The starting design was a 93-residue minibinder directed at a thioesterase family protein from Bacillaceae. Structures and binding outcomes were all computed, and none was tested by experiment.

Target: MNSVEMRKIYMDFHFVVDFDDVDYARVVYFGRYYTYAEKAEAHMLRQFGLSNKILCEEYNIGTPIVFSQCHYYQPARLEDQLVVKIQLHDLSEKGFSIHFEIYKEGNDSKLVSGKTDHRFININNFKSTRIPEDLYTKFSQIQKEVNNQW

Starting design: SYFVLDLVIRVEQDDDGNYRGRITFDLRRYDEDGDYDEDDLPPVSQTVSFTLDPDGDLVATFRLTDRRGDTFFIRVTIDPDGDPDIEVRLRRN

This is the structural model for those sequences.
Amino acid sequence: MNSVEMRKIYMDFHFVVDFDDVDYARVVYFGRYYTYAEKAEAHMLRQFGLSNKILCEEYNIGTPIVFSQCHYYQPARLEDQLVVKIQLHDLSEKGFSIHFEIYKEGNDSKLVSGKTDHRFININNFKSTRIPEDLYTKFSQIQKEVNNQW
Amino acid sequence: SYFVLDLVIRVEQDDDGNYRGRITFDLRRYDEDGDYDEDDLPPVSQTVSFTLDPDGDLVATFRLTDRRGDTFFIRVTIDPDGDPDIEVRLRRN
């Protein structure tokens, strides 16, 4: 048996710095990087049938952030083209983490790195919940198959 | 906007001991609302040759250019137990 078959899914998220992203110092307001990461996460989750609408309406589950941190290495400026790369980590029955890195396109330099930790909650009472096995399988697929090598 | 690149890689060893790969691509482009852009390339297969680097990994590099002139530079690395590591870089035209 001389053959091996392998599959990877690569996803890459592109944003352009708009005027309303930039503060008085003419650089991206620090909190805006979380918005870029959240949008990228939403698109990734949608590709696996885990949109906020599906989680809320079909499962009564939310995934609020309970912890976040970000390291800022270089600024981004108006009309810069950003590449956001994300990876799902630390999946458990109670939650998961999204790790993100943000680069200026065409450049090896990292602008930002960070993470958000998410908890599964029941949206009706806002208490922690354990997710059904079918959801866990989908989150596990993201963790295994989505390429996050940079 | 974002894109999804779904890669399937089949690696075989020929009679001379050289490694060859057949790589099948499915590239889909989505706008910021998540709507699918039907102006993308059809699925494409490409044969590539793997070479053995000094660390013992099989490495193949190649590129894919879509209809808009954007170029994806793809590097596939397979360690001795066959797990792939895929790097993709996009250069916008």

The binder's first strand lay alongside the target's N-terminal strand, pairing through backbone hydrogen bonds from target Val4 to His14. Near one end, binder Tyr2, Val4 and Tyr30 met a target helix at Gln47, with Tyr2 also touching His43. The binder's eighth strand covered target Met6, Lys8 and Tyr10, and binder Arg92, in the loop beyond it, formed a salt bridge with target Glu105. All changes below were in the binder, and each mutant was built on and compared with the running best, initially the starting design.

## Mutant 1

The change p.Asp85Thr replaced an eighth-strand residue that only grazed target Gln149. For this variant, the interface was predicted to bind far worse. No reliable binding pose emerged, and so slight a contact did not explain the loss. The starting design was retained.

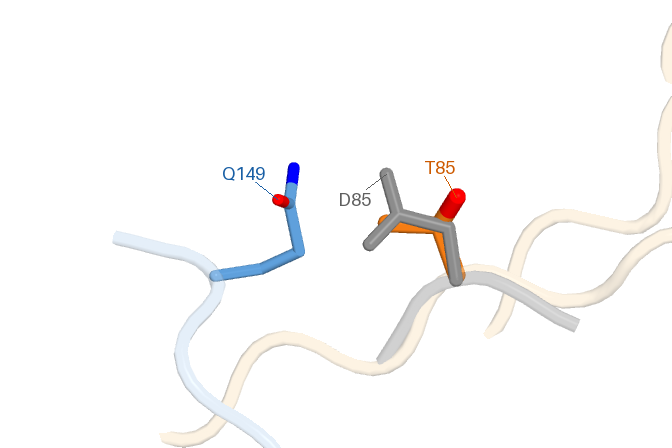
Close-up of p.Asp85Thr near target Gln149, with the old side chain gray, the new one orange and target residues blue. Dashes in these pictures mark polar contacts in a single prediction; the description keeps to bonds found in a majority of the models.

## Mutant 2

This mutant combined p.Val4Tyr, p.Leu5Asp, p.Ile86Ser and p.Arg92Asn. Val4 had touched target Met11 and Gln47, Leu5 had paired with target Tyr10, Ile86 had met target Lys8 and Asn147, and Arg92 had engaged target His14 and Glu105. As a result, much predicted affinity was lost, and the set was dropped. The binder could not be placed confidently. Removing hydrophobic strand residues and a salt bridge could each have contributed.

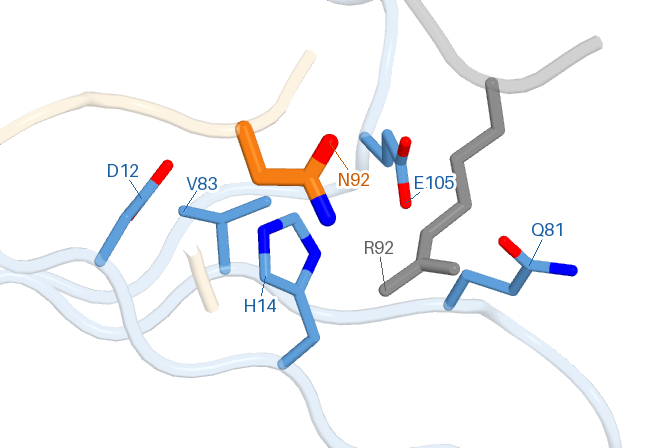
Close-up of p.Arg92Asn with target Asp12, His14 and Glu105.

## Mutant 3

The change p.Phe3Tyr added a hydroxyl to a first-strand ring that rested on target Tyr10 and Asp12. Incorporating it was predicted to reduce affinity sharply, and Phe3 stayed. No convincing complex formed. The hydroxyl may have been hard to accommodate without a hydrogen-bond partner, although the contacts did not establish this.

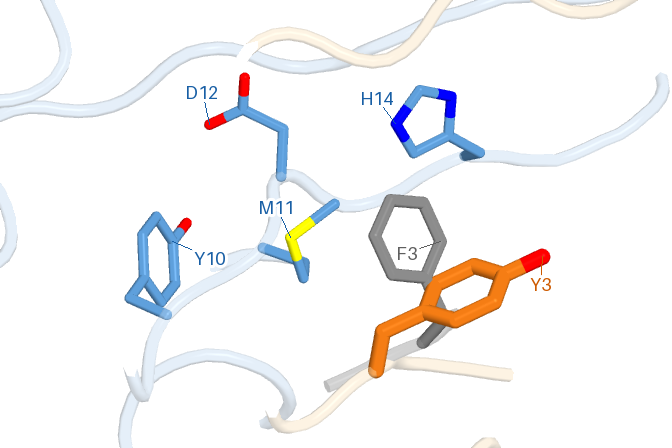
Close-up of p.Phe3Tyr with target Tyr10, Asp12 and His14.

## Mutant 4

In p.Val8Asp, an acid replaced the first-strand valine lying against target Glu5. The short version was likely much worse binding, so Val8 was kept. The pose became uncertain, plausibly because aspartate would repel Glu5 and is a poor strand former.

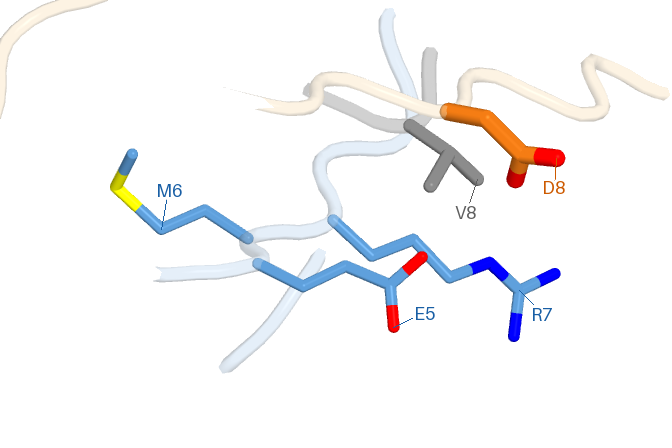
Close-up of p.Val8Asp with target Glu5, Met6 and Arg7.

## Mutant 5

The first strand received p.Val4Arg, p.Leu7Val, p.Ile9Val and p.Val11Leu. Val4 had touched target Met11 and Gln47, while the others had paired through the backbone with target Lys8, Met6 and Val4, respectively. For this variant, the interface was predicted to bind better, and it became the running best.

Arg4 lay across target Ile9 and Met11 and hydrogen-bonded to target Gln47, despite the like charge of target Arg7 nearby. Val9 and Leu11 both reached target Met6, and the backbone pairing held, though binder Arg92 no longer rested on target His14. Arginine's long aliphatic stem and polar tip appeared to suit this mixed surface, but no single change could be credited.

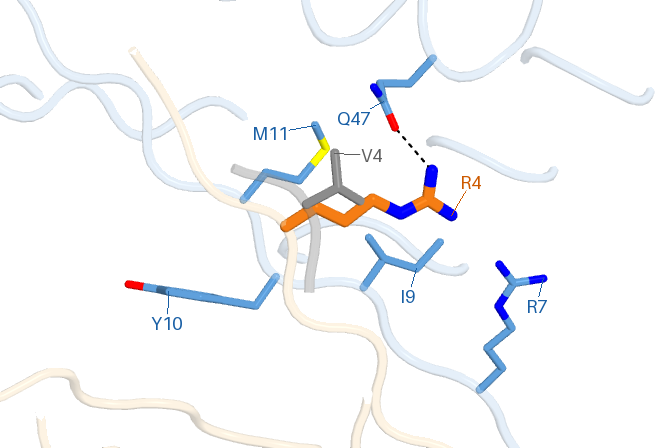
Close-up of p.Val4Arg with target Arg7, Ile9, Met11 and Gln47.

## Mutant 6

The change p.Tyr2Arg removed a ring that contacted target Met11, Phe13, His43 and Gln47, with a hydrogen bond to the last. As a result, predicted affinity was lost, and Tyr2 stayed. Arg2 still touched Phe13 and His43 but gave up Met11 and Gln47 and sat near target Arg46. Charge repulsion and poorer filling of the space between target strand and helix were likely causes.

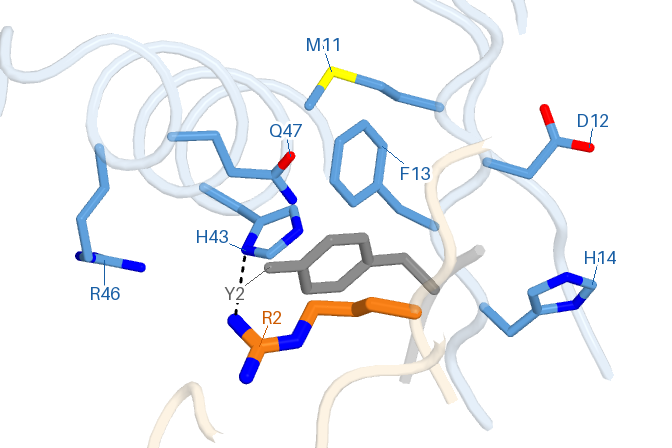
Close-up of p.Tyr2Arg with target Phe13, His43, Arg46 and Gln47.

## Mutant 7

The change p.Leu11Val restored the original residue where leucine paired with target Val4 and touched target Met6. Incorporating it was not expected to alter affinity appreciably, and the running best kept Leu11. Valine preserved the backbone bond but lost Met6, suggesting that this side-chain contact contributed little.

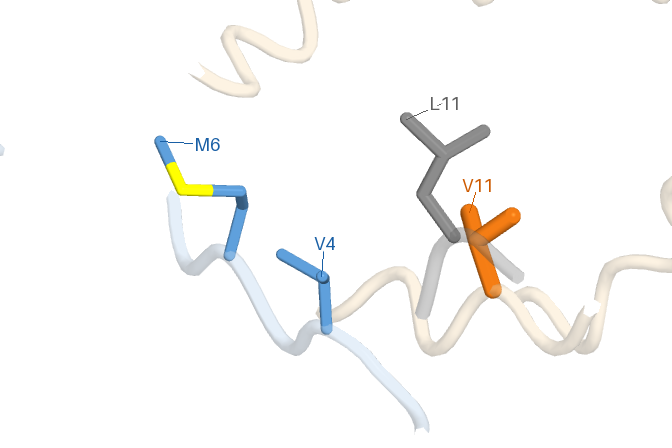
Close-up of p.Leu11Val with target Val4 and Met6.

## Mutant 8

In p.Val9Ala, a side chain touching target Met6 was trimmed to a methyl group. The short version was likely better binding, and the mutant became the running best.

Ala9 kept only its backbone bond to Met6, but binder Tyr19 now reached that methionine. Binder Arg10 gained contact with target Glu5, and binder Tyr30 with target His43. Binder Tyr2 lost target Met11 and its hydrogen bond to target Gln47, and binder Phe3 lost its packing on target Asp12. The smaller residue may have let the binder settle differently around Met6.

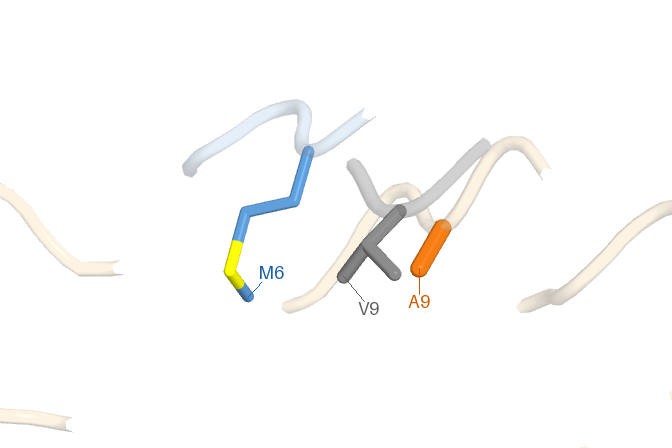
Close-up of p.Val9Ala with target Met6.

## Mutant 9

This mutant carried p.Arg4Lys, p.Asp6Ser, p.Leu11Phe and p.Leu90Tyr. Arg4 had engaged target Ile9, Met11 and Gln47, Asp6 had skimmed target Arg7 to Ile9, Leu11 had met target Val4 and Met6, and Leu90 had rested on target Tyr10. For this variant, the interface was predicted to bind far worse, and nothing was carried forward. No dependable pose was found. The larger rings may have crowded the interface, but their effects were not separated from the rest.

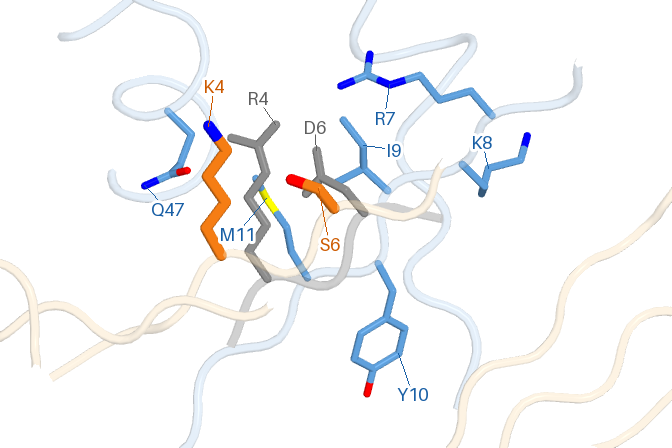
Close-up of p.Arg4Lys and p.Asp6Ser with target Arg7, Ile9, Met11 and Gln47.

## Mutant 10

The changes were p.Leu5His, p.Asp6Asn, p.Leu11Lys and p.Val88Asn. Leu5 and Leu11 had paired with target Tyr10 and Val4, Leu11 also touching target Met6, while Asp6 and Val88 made only glancing contacts around target Lys8. As a result, predicted affinity fell steeply, and the set was discarded. The binder had no well-defined placement, perhaps because polar residues in place of hydrophobic ones weakened its sheet.

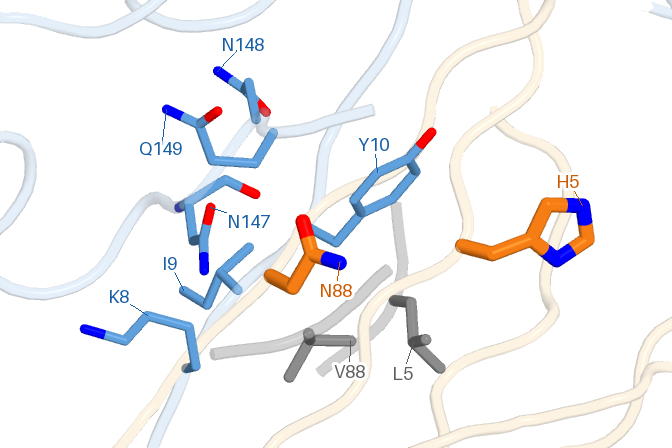
Close-up of p.Leu5His and p.Val88Asn with target Lys8, Tyr10 and Asn147.

## Mutant 11

The change p.Ile86Val shortened an eighth-strand side chain lying over target Met6, Arg7 and Lys8. Incorporating it was predicted to reduce affinity greatly, so Ile86 remained. No credible pose resulted. The loss of just one methyl group suggested that a close fit mattered here.

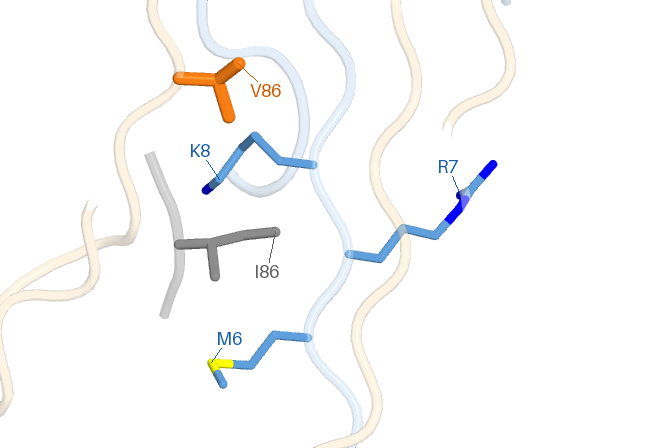
Close-up of p.Ile86Val with target Met6, Arg7 and Lys8.

## Mutant 12

This mutant combined p.Arg4Glu, p.Leu5Tyr, p.Asp85Thr and p.Arg91Asp. Arg4 had contacted target Ile9, Met11 and Gln47, and Leu5 had paired with target Tyr10. Asp85 and Arg91 had formed salt bridges with target Lys8 and Asp108, respectively. The short version was likely much worse binding, and the running best stood. The complex was not modelled with confidence. Removing those salt bridges was a possible cause, and p.Asp85Thr had already fared badly alone in the starting design.

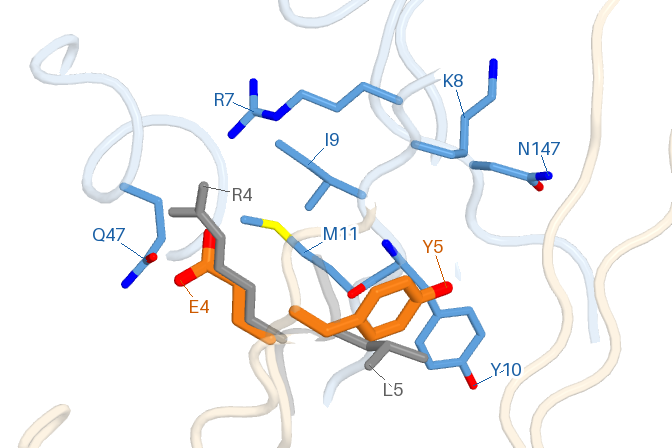
Close-up of p.Arg4Glu and p.Leu5Tyr with target Ile9, Tyr10, Met11 and Gln47.

## Mutant 13

The changes were p.Tyr2Phe, p.Arg10Leu, p.Glu12Asp and p.Glu87Asp. Tyr2 had touched target Phe13 and His43, Arg10 had formed a salt bridge with target Glu5, Glu12 had met target Ser3, and Glu87 had brushed target Asn147. For this variant, the interface was predicted to bind far worse, and none was kept. Its pose was unresolved. Leucine could not have maintained the salt bridge, though the other changes may also have mattered.

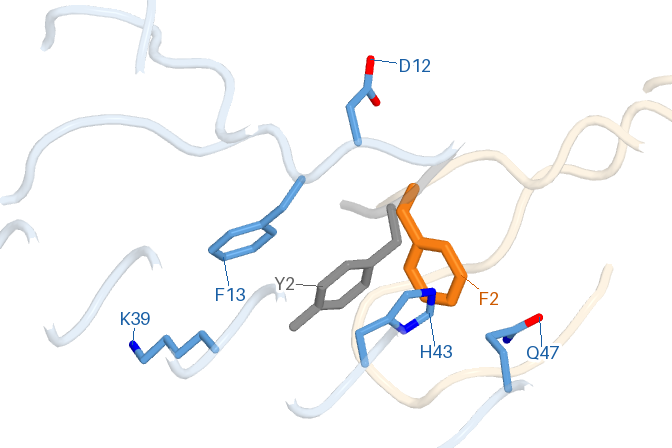
Close-up of p.Tyr2Phe with target Phe13, Lys39 and His43.

## Mutant 14

Here p.Tyr2Arg accompanied p.Leu5Phe, p.Gln13Leu and p.Asp66Asn. Tyr2 had rested on target Phe13 and His43, Leu5 and Gln13 had paired with target Tyr10 and Asn2, and sixth-strand Asp66 had no consistent target contact. As a result, much predicted affinity was lost, and the set was rejected. No trustworthy pose appeared. Arg2 had been unfavorable before, but the larger drop could not be assigned to it.

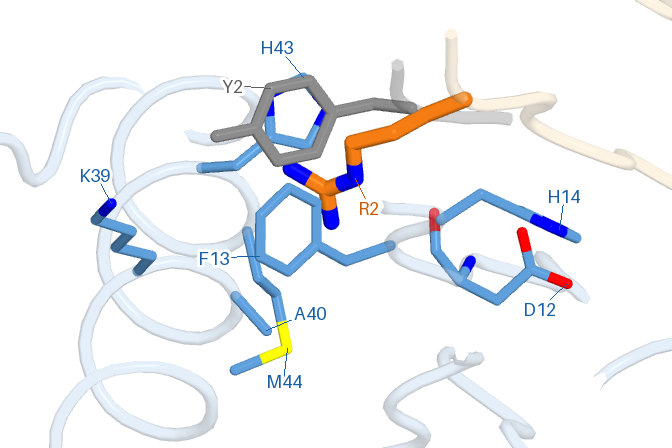
Close-up of p.Tyr2Arg with target Phe13, Lys39 and His43.

## Mutant 15

The change p.Pro84Met replaced an eighth-strand proline that by then only grazed target Met6. Incorporating it was predicted to boost affinity, and the mutant became the running best.

Met84 lay along target Met6, Arg7 and Lys8 and made a backbone hydrogen bond to Lys8. Binder Ile86 left Met6 and Arg7 and joined binder Val88 on target Tyr10, while binder Asp85 exchanged its Lys8 salt bridge for contact with target Gln149. The long, flexible side chain probably covered this patch better, and removing proline also freed a backbone amide.

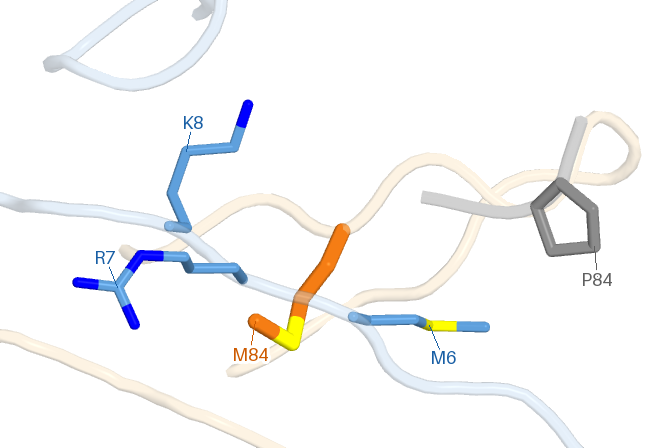
Close-up of p.Pro84Met with target Met6, Arg7 and Lys8.

## Mutant 16

In p.Leu90Arg, a charge replaced the eighth-strand leucine now resting on target His14. The short version was likely worse binding, so Leu90 stayed. Arg90 kept His14 and added a salt bridge with target Glu105. However, binder Gln13 lost its backbone bond to target Asn2, binder Asp85 left target Gln149, and binder Arg4 approached target Arg7. These shifts apparently outweighed the new ion pair.

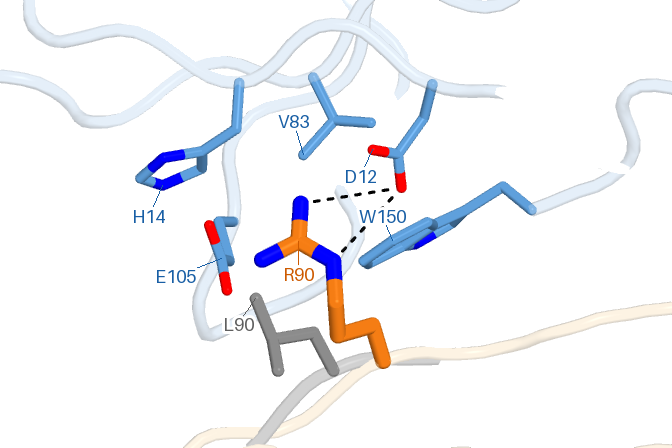
Close-up of p.Leu90Arg with target His14 and Glu105.

## Mutant 17

The change p.Leu11Phe was made alone, where leucine paired with target Val4 and touched target Met6. For this variant, the interface was predicted to bind far worse, and Leu11 was retained. No reliable pose remained. Because valine and leucine had performed alike, the ring was probably too bulky.

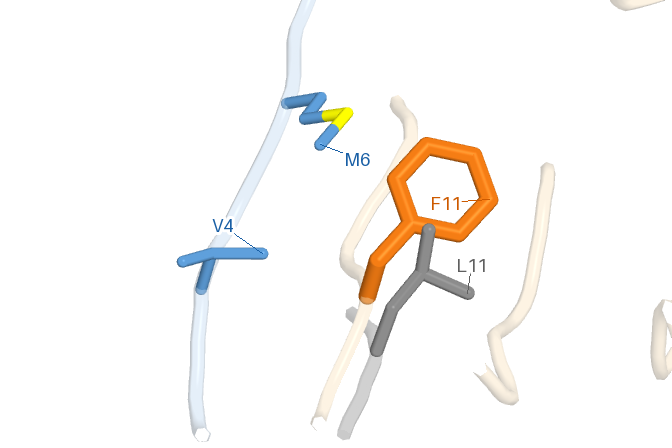
Close-up of p.Leu11Phe with target Val4 and Met6.

## Mutant 18

The change p.Asp6Val replaced a first-strand acid lightly touching target Lys8 and Ile9. As a result, predicted affinity was lost, and Asp6 was kept. Val6 settled against target Arg7 and Ile9, but binder Arg4 lost target Ile9 and Met11 and neared Arg7, and binder Arg10 lost its packing on target Glu5. Aspartate may have buffered the positive charge of Arg4 and Arg7.

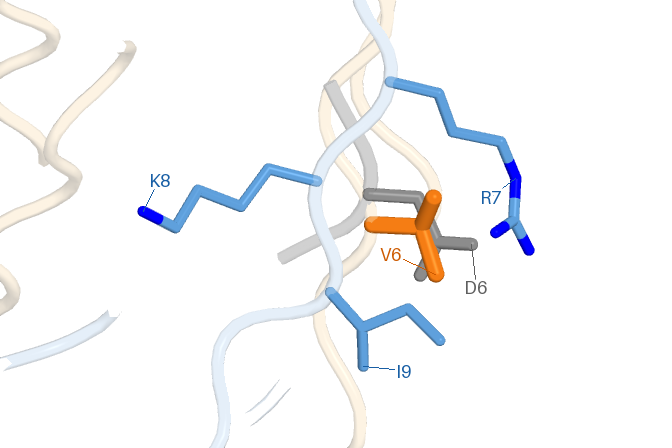
Close-up of p.Asp6Val with target Arg7, Lys8 and Ile9.

## Final design

The best design overall was mutant 15, carrying p.Val4Arg, p.Leu7Val, p.Ile9Ala, p.Val11Leu and p.Pro84Met relative to the start. Its interface was modelled confidently, and its predicted binding was far better than that of the starting design.

Final design: SYFRLDVVARLEQDDDGNYRGRITFDLRRYDEDGDYDEDDLPPVSQTVSFTLDPDGDLVATFRLTDRRGDTFFIRVTIDPDGDMDIEVRLRRN

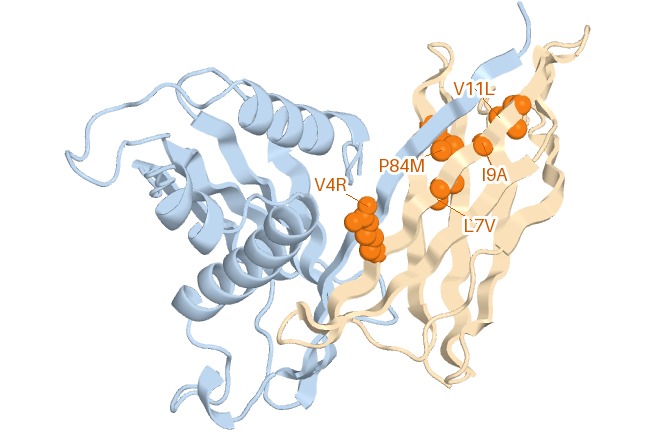
The final complex, with the target pale blue, the binder pale orange and side chains differing from the start as orange spheres.

The predictions favored a binder whose first strand paired continuously with the target from Asn2 to His14. Around target Met6, they favored small alanine at binder position 9, valine or leucine at 11 and methionine at 84. Isoleucine at 86 and valine at 88 covered target Tyr10, and leucine at 90 covered target His14. Toward the target helix, the preferred residues were tyrosine at binder position 2 and phenylalanine at 3, with arginine at 4 supported only as part of a group. Binder Arg10 and Arg92 complemented target Glu5 and Glu105, and aspartate was preferred at binder positions 6 and 85.

The predictions disfavored an acid facing target Glu5, arginine at binder positions 2 or 90, a ring at 11, and even the conservative p.Phe3Tyr and p.Ile86Val. An added salt bridge or hydrophobic contact was not favored when it came with losses elsewhere along the paired strand.